Antibody variants against a bacterial methyltransferase

This site asks an antibody to cover exposed hydrophobic side chains while accommodating charged neighbours that are costly to strip of water. It lies on a largely helical face of the target, a bacterial protein annotated as ribosomal RNA adenine dimethylase phospholipid N-methyltransferase. All structures and binding effects here come from computation, not experiment.

Target sequence: MVEWFDWDTARGVVEYGPGTGVFTEGVTRRLHPDAKFFAIERSAELAAITRNRCPDVTVHEESAADVARLCQSAGIDQVDAIICGLPWASFPESLQRSILDATLDVLRPGGQFATFAYWQGVVLPAGVRFSRRLRESFSEVHRSPTVWRNLPPAFVYRCTK

Starting antibody Fv: VH: EVQLVQSGAEVKKPGSSVKVSCKASGGTSKSLLASWVRQAPGQGLEWMGVIILIFQTPNYAQKFQGRVTITADESTSTAYMELSSLRSEDTAVYYCARWVVDEDWYLEIYWGQGTLVTVSS VL: NFMLTQPHSVSESPGKTVTISCTRSSGSVDDDFYQWYQQRPGSAPTTVIYENNERASGVPDRFSGSIDSSSNSASLTISGLKTEDEADYYCQSDDDPAIAEVFGGGTKLTVL

Backbone model:
């Protein structure tokens, strides 16, 4: 997932739903020295785990729908890259739309958005509807090969504004 | 266009079982779910359960849990619903429906013609 | 779990407009998608609206679906009523987390 982003030019980076912070570490190793980065994690328990794993990373215990306000507080004018680990299929439609709208508001033209999806999700109505929403929202949407060693198996939607 | 054809009407005695089939044709490789819904005489539509086709995993309405079995054979594009321990209250028309992804990633729902099951002594 | 409540019957004259409501008992109507089915006497149901406001193939433009957050309801609107529209209409929502379907009680439309 994180290898897809253009780290040489990215200066504003946000992560939604870092969970236990595995990809948060990958981001910190790849960030340009001048880049600004923070994570958004609504679960206090998971935010604490991510902070323990990545003590130098700011983790906001808020909704990803508030990303515009959080970017302003961090001095990020436009976001170049967003890494997303949110469980989209468990969210109501209105929350999915709020997060995607906020994402499109902060993401620069040509900005990169990547989100995990579990392959079980794509074979259910909620997953099909989510895939359609991504294709309606972004100019390019590509699907990575499935990572079968995950439980459950997963892939990444790679989206360009 | 997806078309669903169900097996014919059946007359059953109380305490027996019935198995209704529903064969799909046209565009069925994009099917996600097969659902079963029944309608007693003069009544509304009542959801019985669904099968997630790729996983062959059924989910049943609580009212029918323990009496209904939903299966599918995708090599023949056929879904099945079996209802056991039949009672006179199970007299109804049994419908299948399929949820199908279209070219624009919308989910369309197609219905079978219905199968009358009459439970009488 | 939630319920969908429809009026038992509605009637209107040919050429007029009717709206059939489908009120959700708990949770937000915005959280799920809504389908509308038409069932003529003696016939199987057919889909007229899916995913809130999409018309099924062959369904005329005078059929439309909508969502109203303030009343927590979905609606089917039929303009330019024809006698052939006389049928029972069912709303349905899917409970995606439970992979379950919820049906309204149905509305009998009479075209006078």
């Amino acid at each position: 997932m994180v290898e897809w982003f253009d780290w040489d030019t990215a200066r504003g980076v946000v992560e939604y739903g870092p969970g236990t912070g595995v990809f948060t570490e990958g981001v910190t190793r790849r960030l340009h020295p001048d880049a600004k980065f923070f994570a958004i994690e609504r679960s206090a328990e998971l935010a604490a785990i991510t902070r323990n794993r990545c003590p130098d990373v700011t983790v906001h215990e808020e909704s990803a729908a508030d990303v515009a306000r959080l970017c302003q507080s961090a001095g990020i004018d436009q976001v170049d890259a967003i890494i997303c680990g949110l469980p989209w299929a468990s969210f109501p439609e209105s929350l999915q739309r709020s997060i995607l709208d906020a994402t499109l508001d902060v993401l620069r033209p040509g900005g990169q958005f990547a989100t995990f999806a579990y392959w079980q999700g794509v074979v259910l109505p909620a997953g099909v509807r989510f895939s359609r929403r991504l294709r309606e929202s972004f100019s390019e949407v590509h699907r990575s090969p499935t990572v079968w060693r995950n439980l459950p198996p997963a892939f990444v939607y790679r989206c360009t504004k | 266009e997806v078309q669903l054809v169900q097996s014919g009407a059946e007359v059953k005695k109380p305490g027996s079982s019935v198995k209704v089939s529903c064969k799909a044709s046209g565009g069925t490789s994009k099917s996600l779910l097969a659902s079963w819904v029944r309608q007693a005489p003069g009544q509304g539509l009542e959801w019985m359960g669904v099968i997630i086709l790729i996983f062959q995993t059924p989910n049943y309405a609580q009212k029918f849990q323990g009496r209904v079995t939903i299966t599918a054979d995708e090599s023949t594009s056929t879904a099945y619903m079996e209802l056991s321990s039949l009672r006179s209250e199970d007299t109804a028309v049994y419908y299948c429906a399929r949820w199908v992804v279209d070219e624009d990633w919308y989910l369309e729902i197609y219905w079978g013609q219905g199968t009358l099951v009459t439970v009488s002594s | 779990n939630f319920m969908l409540t429809q009026p038992h019957s509605v009637s209107e004259s040919p050429g007029k407009t009717v709206t059939i409501s489908c009120t959700r008992s708990s949770g937000s109507v915005d959280d799920d998608f809504y389908q509308w089915y038409q069932q003529r006497p003696g016939s199987a149901p057919t889909t007229v609206i899916y995913e809130n406001n999409e018309r099924a193939s062959g369904v005329p433009d005078r059929f439309s679906g909508s969502i109203d957050s303030s009343s927590n309801s979905a609606s089917l609107t039929i303009s330019g009523l024809k006698t052939e529209d006389e049928a029972d209409y069912y709303c349905q929502s899917d409970d995606d987390p439970a992979i379950a379907e919820v049906f309204g009680g149905g509305t009998k439309l009479t075209v006078l």

H: and L: mark the antibody's heavy and light chains, each numbered sequentially; unprefixed residues belong to the target. Each design is built on and compared with the parent, the best so far, and its mutations carry forward only if it ranks higher.

The first design combines H:V101L and H:Y106K in CDR-H3, where the valine touches Val128 and the tyrosine lies against Arg132. It ranks lower. No reliable pose emerges, so repulsion between lysine and Arg132 is only a possibility.

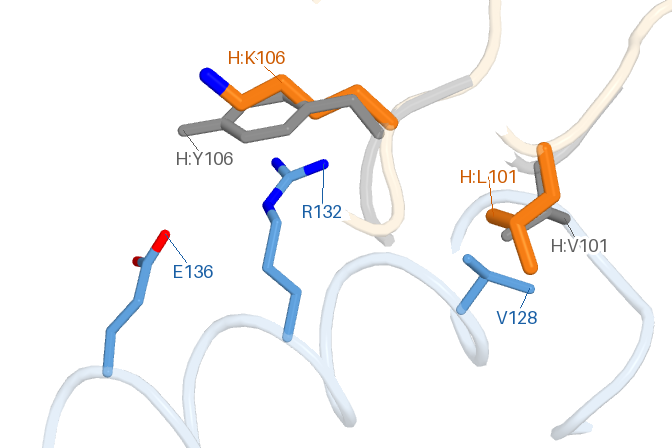
H:V101L and H:Y106K beside Val128, Arg132 and Glu136, with old side chains gray, new ones orange and target residues blue. Dashes in these pictures mark polar contacts in a single prediction; a bond that most other predictions lack is treated as absent in the text.

L:F33S replaces a CDR-L1 ring that rests against Glu93 and Arg129. Computed binding goes down. The modelled complex is too uncertain to show why.

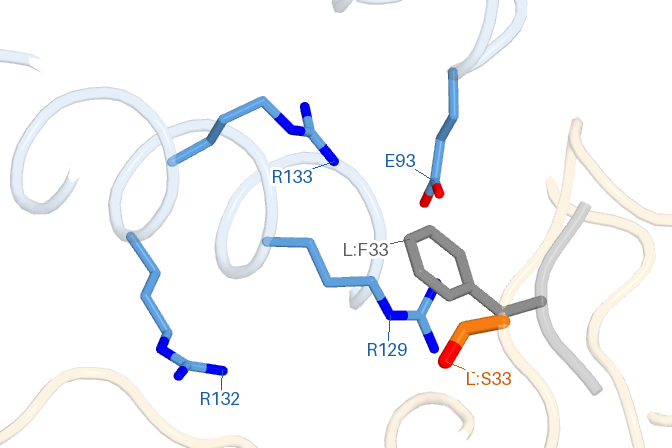
L:F33S near Glu93, Arg129, Arg132 and Arg133.

L:D31Y and L:D94F replace two aspartates, the first touching Pro92 from CDR-L1, the second forming a salt bridge to Arg129 from CDR-L3. This design ranks far higher and becomes the parent. L:Tyr31 covers Phe91 and Pro92, while L:Phe94 meets Leu124 and Pro125. H:Trp99 also reaches Pro125, and L:Asp30 gains a main-chain hydrogen bond with Glu93. Burying these nonpolar loop residues probably outweighs the lost salt bridge, though this comparison cannot divide the credit.

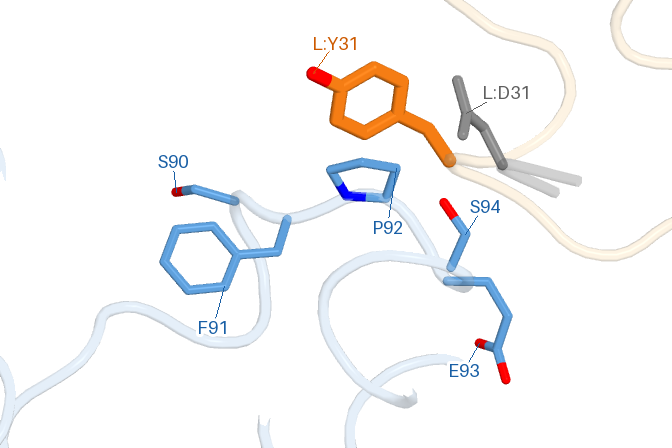
L:D31Y alongside the target stretch from Ser90 to Ser94.

Next, H:V101L, at the Val128 contact, accompanies L:D30P. L:Asp30 runs along Pro92 to Ser94, hydrogen bonding to Glu93 and Ser94. The ranking hardly moves. In a shifted pose, the leucine only grazes Val128, and the proline, lacking both amide hydrogen and carboxylate, retains just Pro92. A new bond from L:Asp32 to the Glu93 backbone may compensate, despite bringing two acids together.

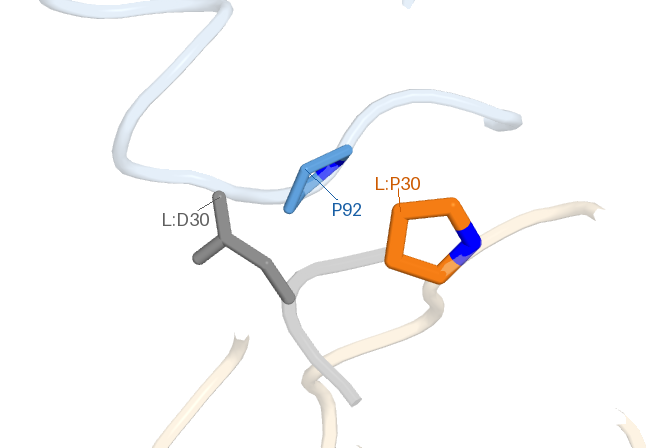
L:D30P at Pro92, with the old binder superimposed on the new pose.

H:Q56G changes a CDR-H2 residue with no lasting target contact, while L:Y31D removes the ring from Phe91 and Pro92. Computed binding stays about level. L:Asp31 keeps Pro92 and hydrogen bonds to Ser94, perhaps offsetting the loss of Phe91 and of L:Asp30's bonds to the target backbone.

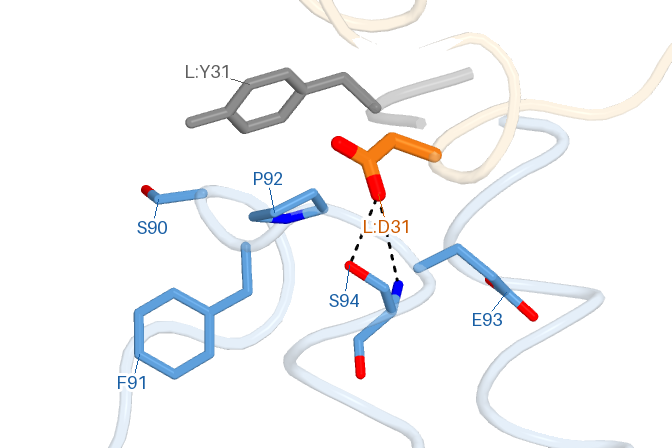
L:Y31D with Phe91, Pro92 and Ser94.

L:D30E lengthens the acid beside Pro92 to Ser94, and L:E51D shortens the CDR-L2 acid paired with Arg129 and Arg132. The design ranks about even with the parent. L:Glu30 still hydrogen bonds to Glu93 and Ser94, and L:Asp51 keeps both salt bridges, suggesting some latitude in length when charge is preserved.

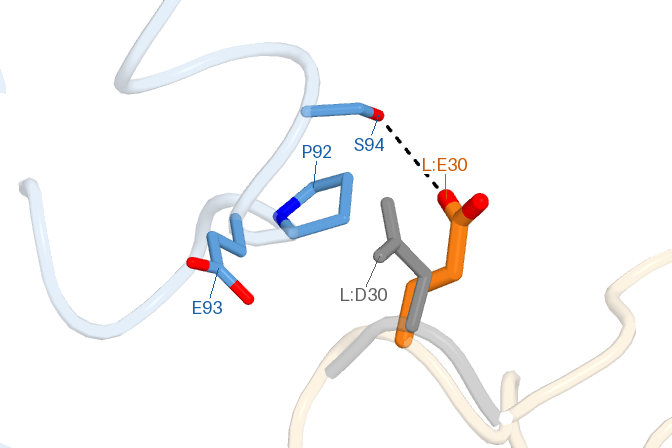
L:D30E beside Pro92, Glu93 and Ser94.

H:I52D and H:Y106R alter the CDR-H2 isoleucine against Leu124 and the tyrosine against Arg132. Computed binding goes down sharply. H:Asp52 touches Val123 instead, H:Arg106 sits close to Arg132, and Leu124 also loses H:Leu32 and L:Asp96. A carboxylate on a nonpolar surface and two adjacent positive charges could each be costly.

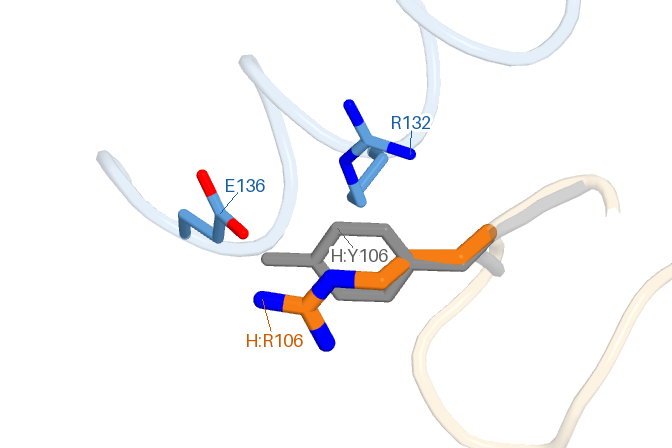
H:Y106R with Arg132 and Glu136.

H:I52S changes the same Leu124 contact, now together with L:D96R in CDR-L3, where the aspartate touches Leu124 and Ala126 and hydrogen bonds to the latter's backbone. The pair ranks far lower. There is no dependable pose to inspect, but serine offers little nonpolar surface, and arginine cannot replace a hydrogen-bond acceptor.

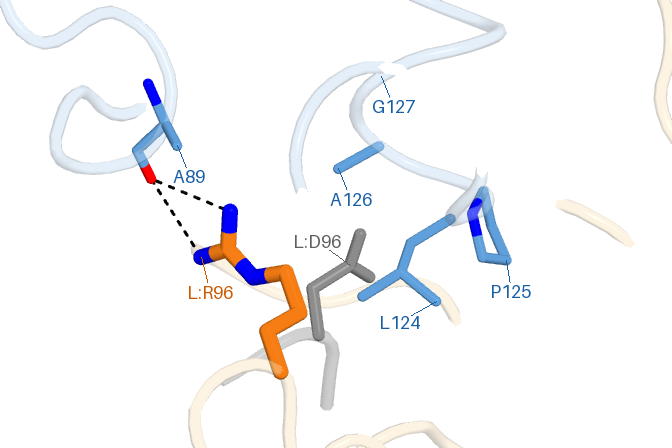
L:D96R near Leu124, Pro125, Ala126 and Gly127.

H:W105Y exchanges the CDR-H3 indole lying against Arg132 and Arg135, while L:D30S trims the aspartate along Pro92 to Ser94. This design ranks lower. The tyrosine keeps both arginines and the backbone hydrogen bond to Arg132, and adds Val128; the serine only brushes Pro92 and Glu93. Losing L:Asp30's hydrogen bonds without replacement may be responsible, although the smaller ring could contribute.

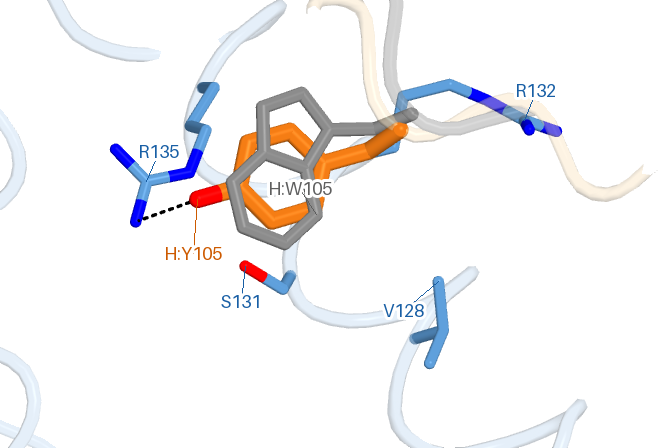
H:W105Y among Val128, Ser131, Arg132 and Arg135.

L:F33S again removes the ring from Glu93 and Arg129, in a parent carrying L:Tyr31 and L:Phe94. Computed binding goes up, making this the new parent. The serine hydrogen bonds to Arg129, which loses its salt bridge to L:Glu51. Since the same mutation lowered the starting design's rank, context matters: perhaps the added aromatics hold the light chain where a small hydroxyl group becomes useful.

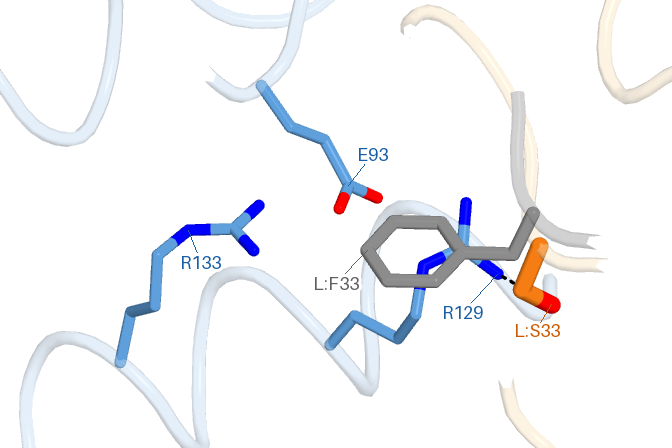
L:F33S with Glu93, Arg129 and Arg133.

H:Y106G and L:Y31D remove two tyrosines, one from Arg132 and the other from Phe91 and Pro92. The result ranks much lower. Glycine scarcely reaches Arg132, L:Asp31 touches only Pro92, and L:Asp30 loses its hold on Glu93. The earlier tolerance of L:Y31D casts suspicion on the glycine, but this time the aspartate makes no compensating bonds to Ser94, so both may contribute.

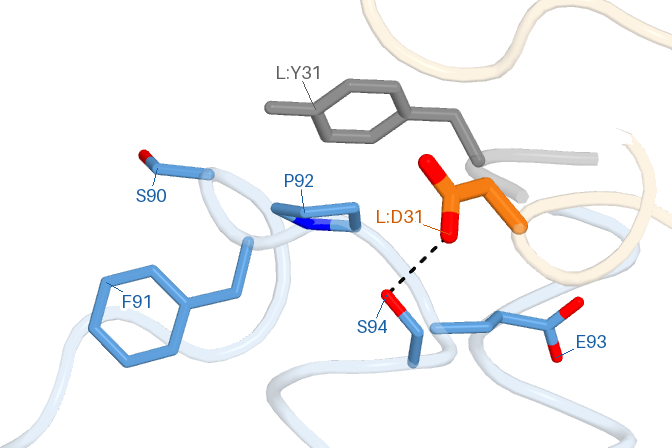
L:Y31D beside target residues Ser90 through Ser94.

L:D96V replaces the aspartate that touches Leu124 and bonds to the Ala126 backbone. Computed binding goes down. Valine keeps Leu124 but loses Ala126, suggesting that nonpolar contact alone cannot make up for that hydrogen bond.

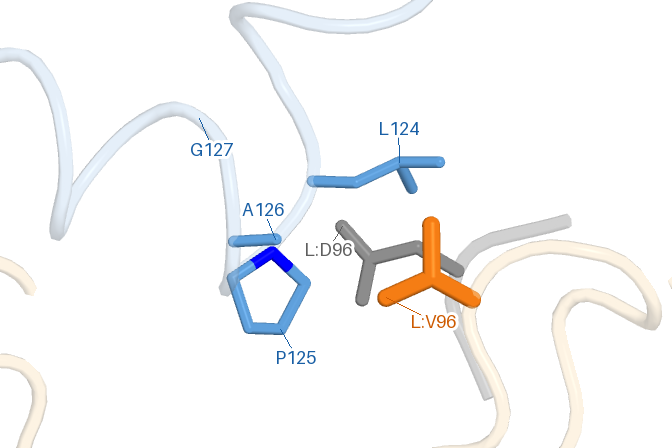
L:D96V alongside Leu124 through Gly127.

H:F55L in CDR-H2 changes a contact with Val123, and H:L107I in CDR-H3 changes one with Pro125 and Val128. The design ranks higher and takes over as parent. Both residues keep their partners, and H:Leu32 gains Pro125. A closer fit is plausible, but the contacts do not show which mutation helps.

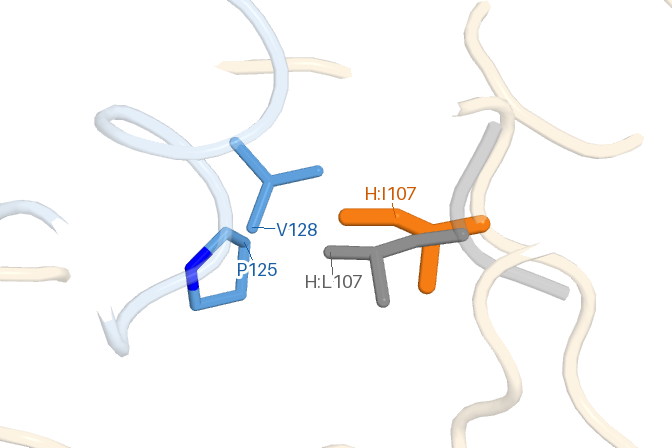
H:L107I beside Pro125 and Val128.

L:F94V shrinks the side chain covering Leu124 and Pro125. Computed binding goes down steeply. Valine makes no persistent contact, and L:Asp30 loses some of its interactions with Glu93 and Ser94. Hydrophobicity alone seems insufficient here; the ring's reach probably helps seat the light chain.

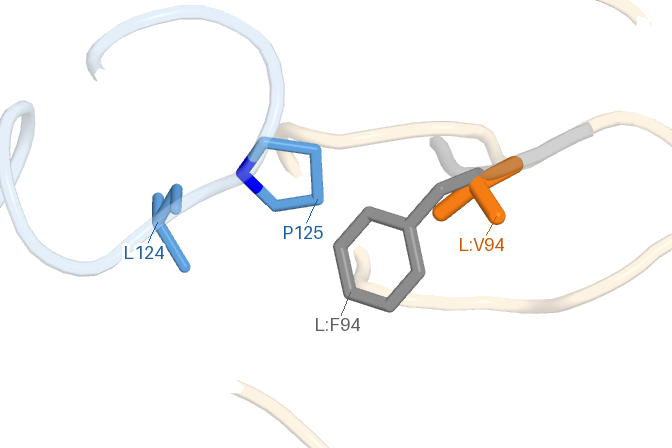
L:F94V with Leu124 and Pro125.

H:I107L and L:Y31D restore starting residues at the contacts with Pro125 and Val128, and with Phe91 and Pro92, respectively. This combination ranks lower. Leucine keeps both partners, whereas the aspartate loses Phe91 and neighbouring L:Asp30 gives up Pro92 and its main-chain bond to Glu93. That suggests a loosened CDR-L1, though the leucine's shape may also matter.

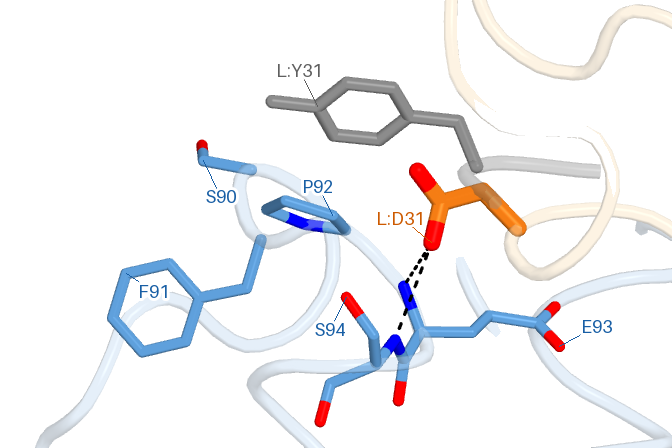
L:Y31D near Phe91, Pro92 and Glu93.

The best design overall carries H:F55L, H:L107I, L:D31Y, L:F33S and L:D94F. It ranks far higher than the start, and its interface is predicted with confidence.

Final sequence: VH: EVQLVQSGAEVKKPGSSVKVSCKASGGTSKSLLASWVRQAPGQGLEWMGVIILILQTPNYAQKFQGRVTITADESTSTAYMELSSLRSEDTAVYYCARWVVDEDWYIEIYWGQGTLVTVSS VL: NFMLTQPHSVSESPGKTVTISCTRSSGSVDYDSYQWYQQRPGSAPTTVIYENNERASGVPDRFSGSIDSSSNSASLTISGLKTEDEADYYCQSFDDPAIAEVFGGGTKLTVL

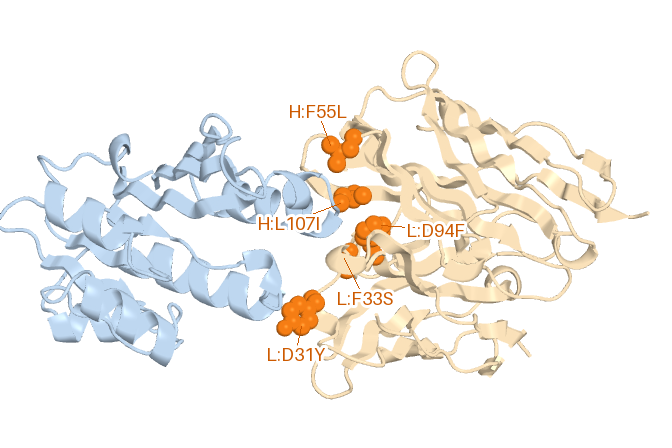
The final complex, with the target pale blue, the antibody pale orange and side chains differing from the start as orange spheres.

The predictions favor a nonpolar cover over Val123, Leu124, Pro125 and Val128. Aliphatic residues, including H:Leu32, H:Ile52, H:Leu55 and H:Ile107, supply much of it, alongside H:Trp99 and L:Phe94, whose ring has the strongest support from a single mutation. At the edges, the preferred design places L:Tyr31 on Phe91 and Pro92, and H:Trp105 and H:Tyr106 against Arg132, although these were changed only in paired mutations.

The favored polar groups have specific partners: an acid at L:30 for Glu93 and Ser94, another at L:51 for Arg132, L:Asp96 for the Ala126 backbone, and L:Ser33 for Arg129 once L:Tyr31 and L:Phe94 are present. The predictions argue against shrinking L:Phe94 or removing the L:Asp96 carboxylate and, less directly, against polar replacements for H:Ile52 and a positive charge or glycine in place of H:Tyr106.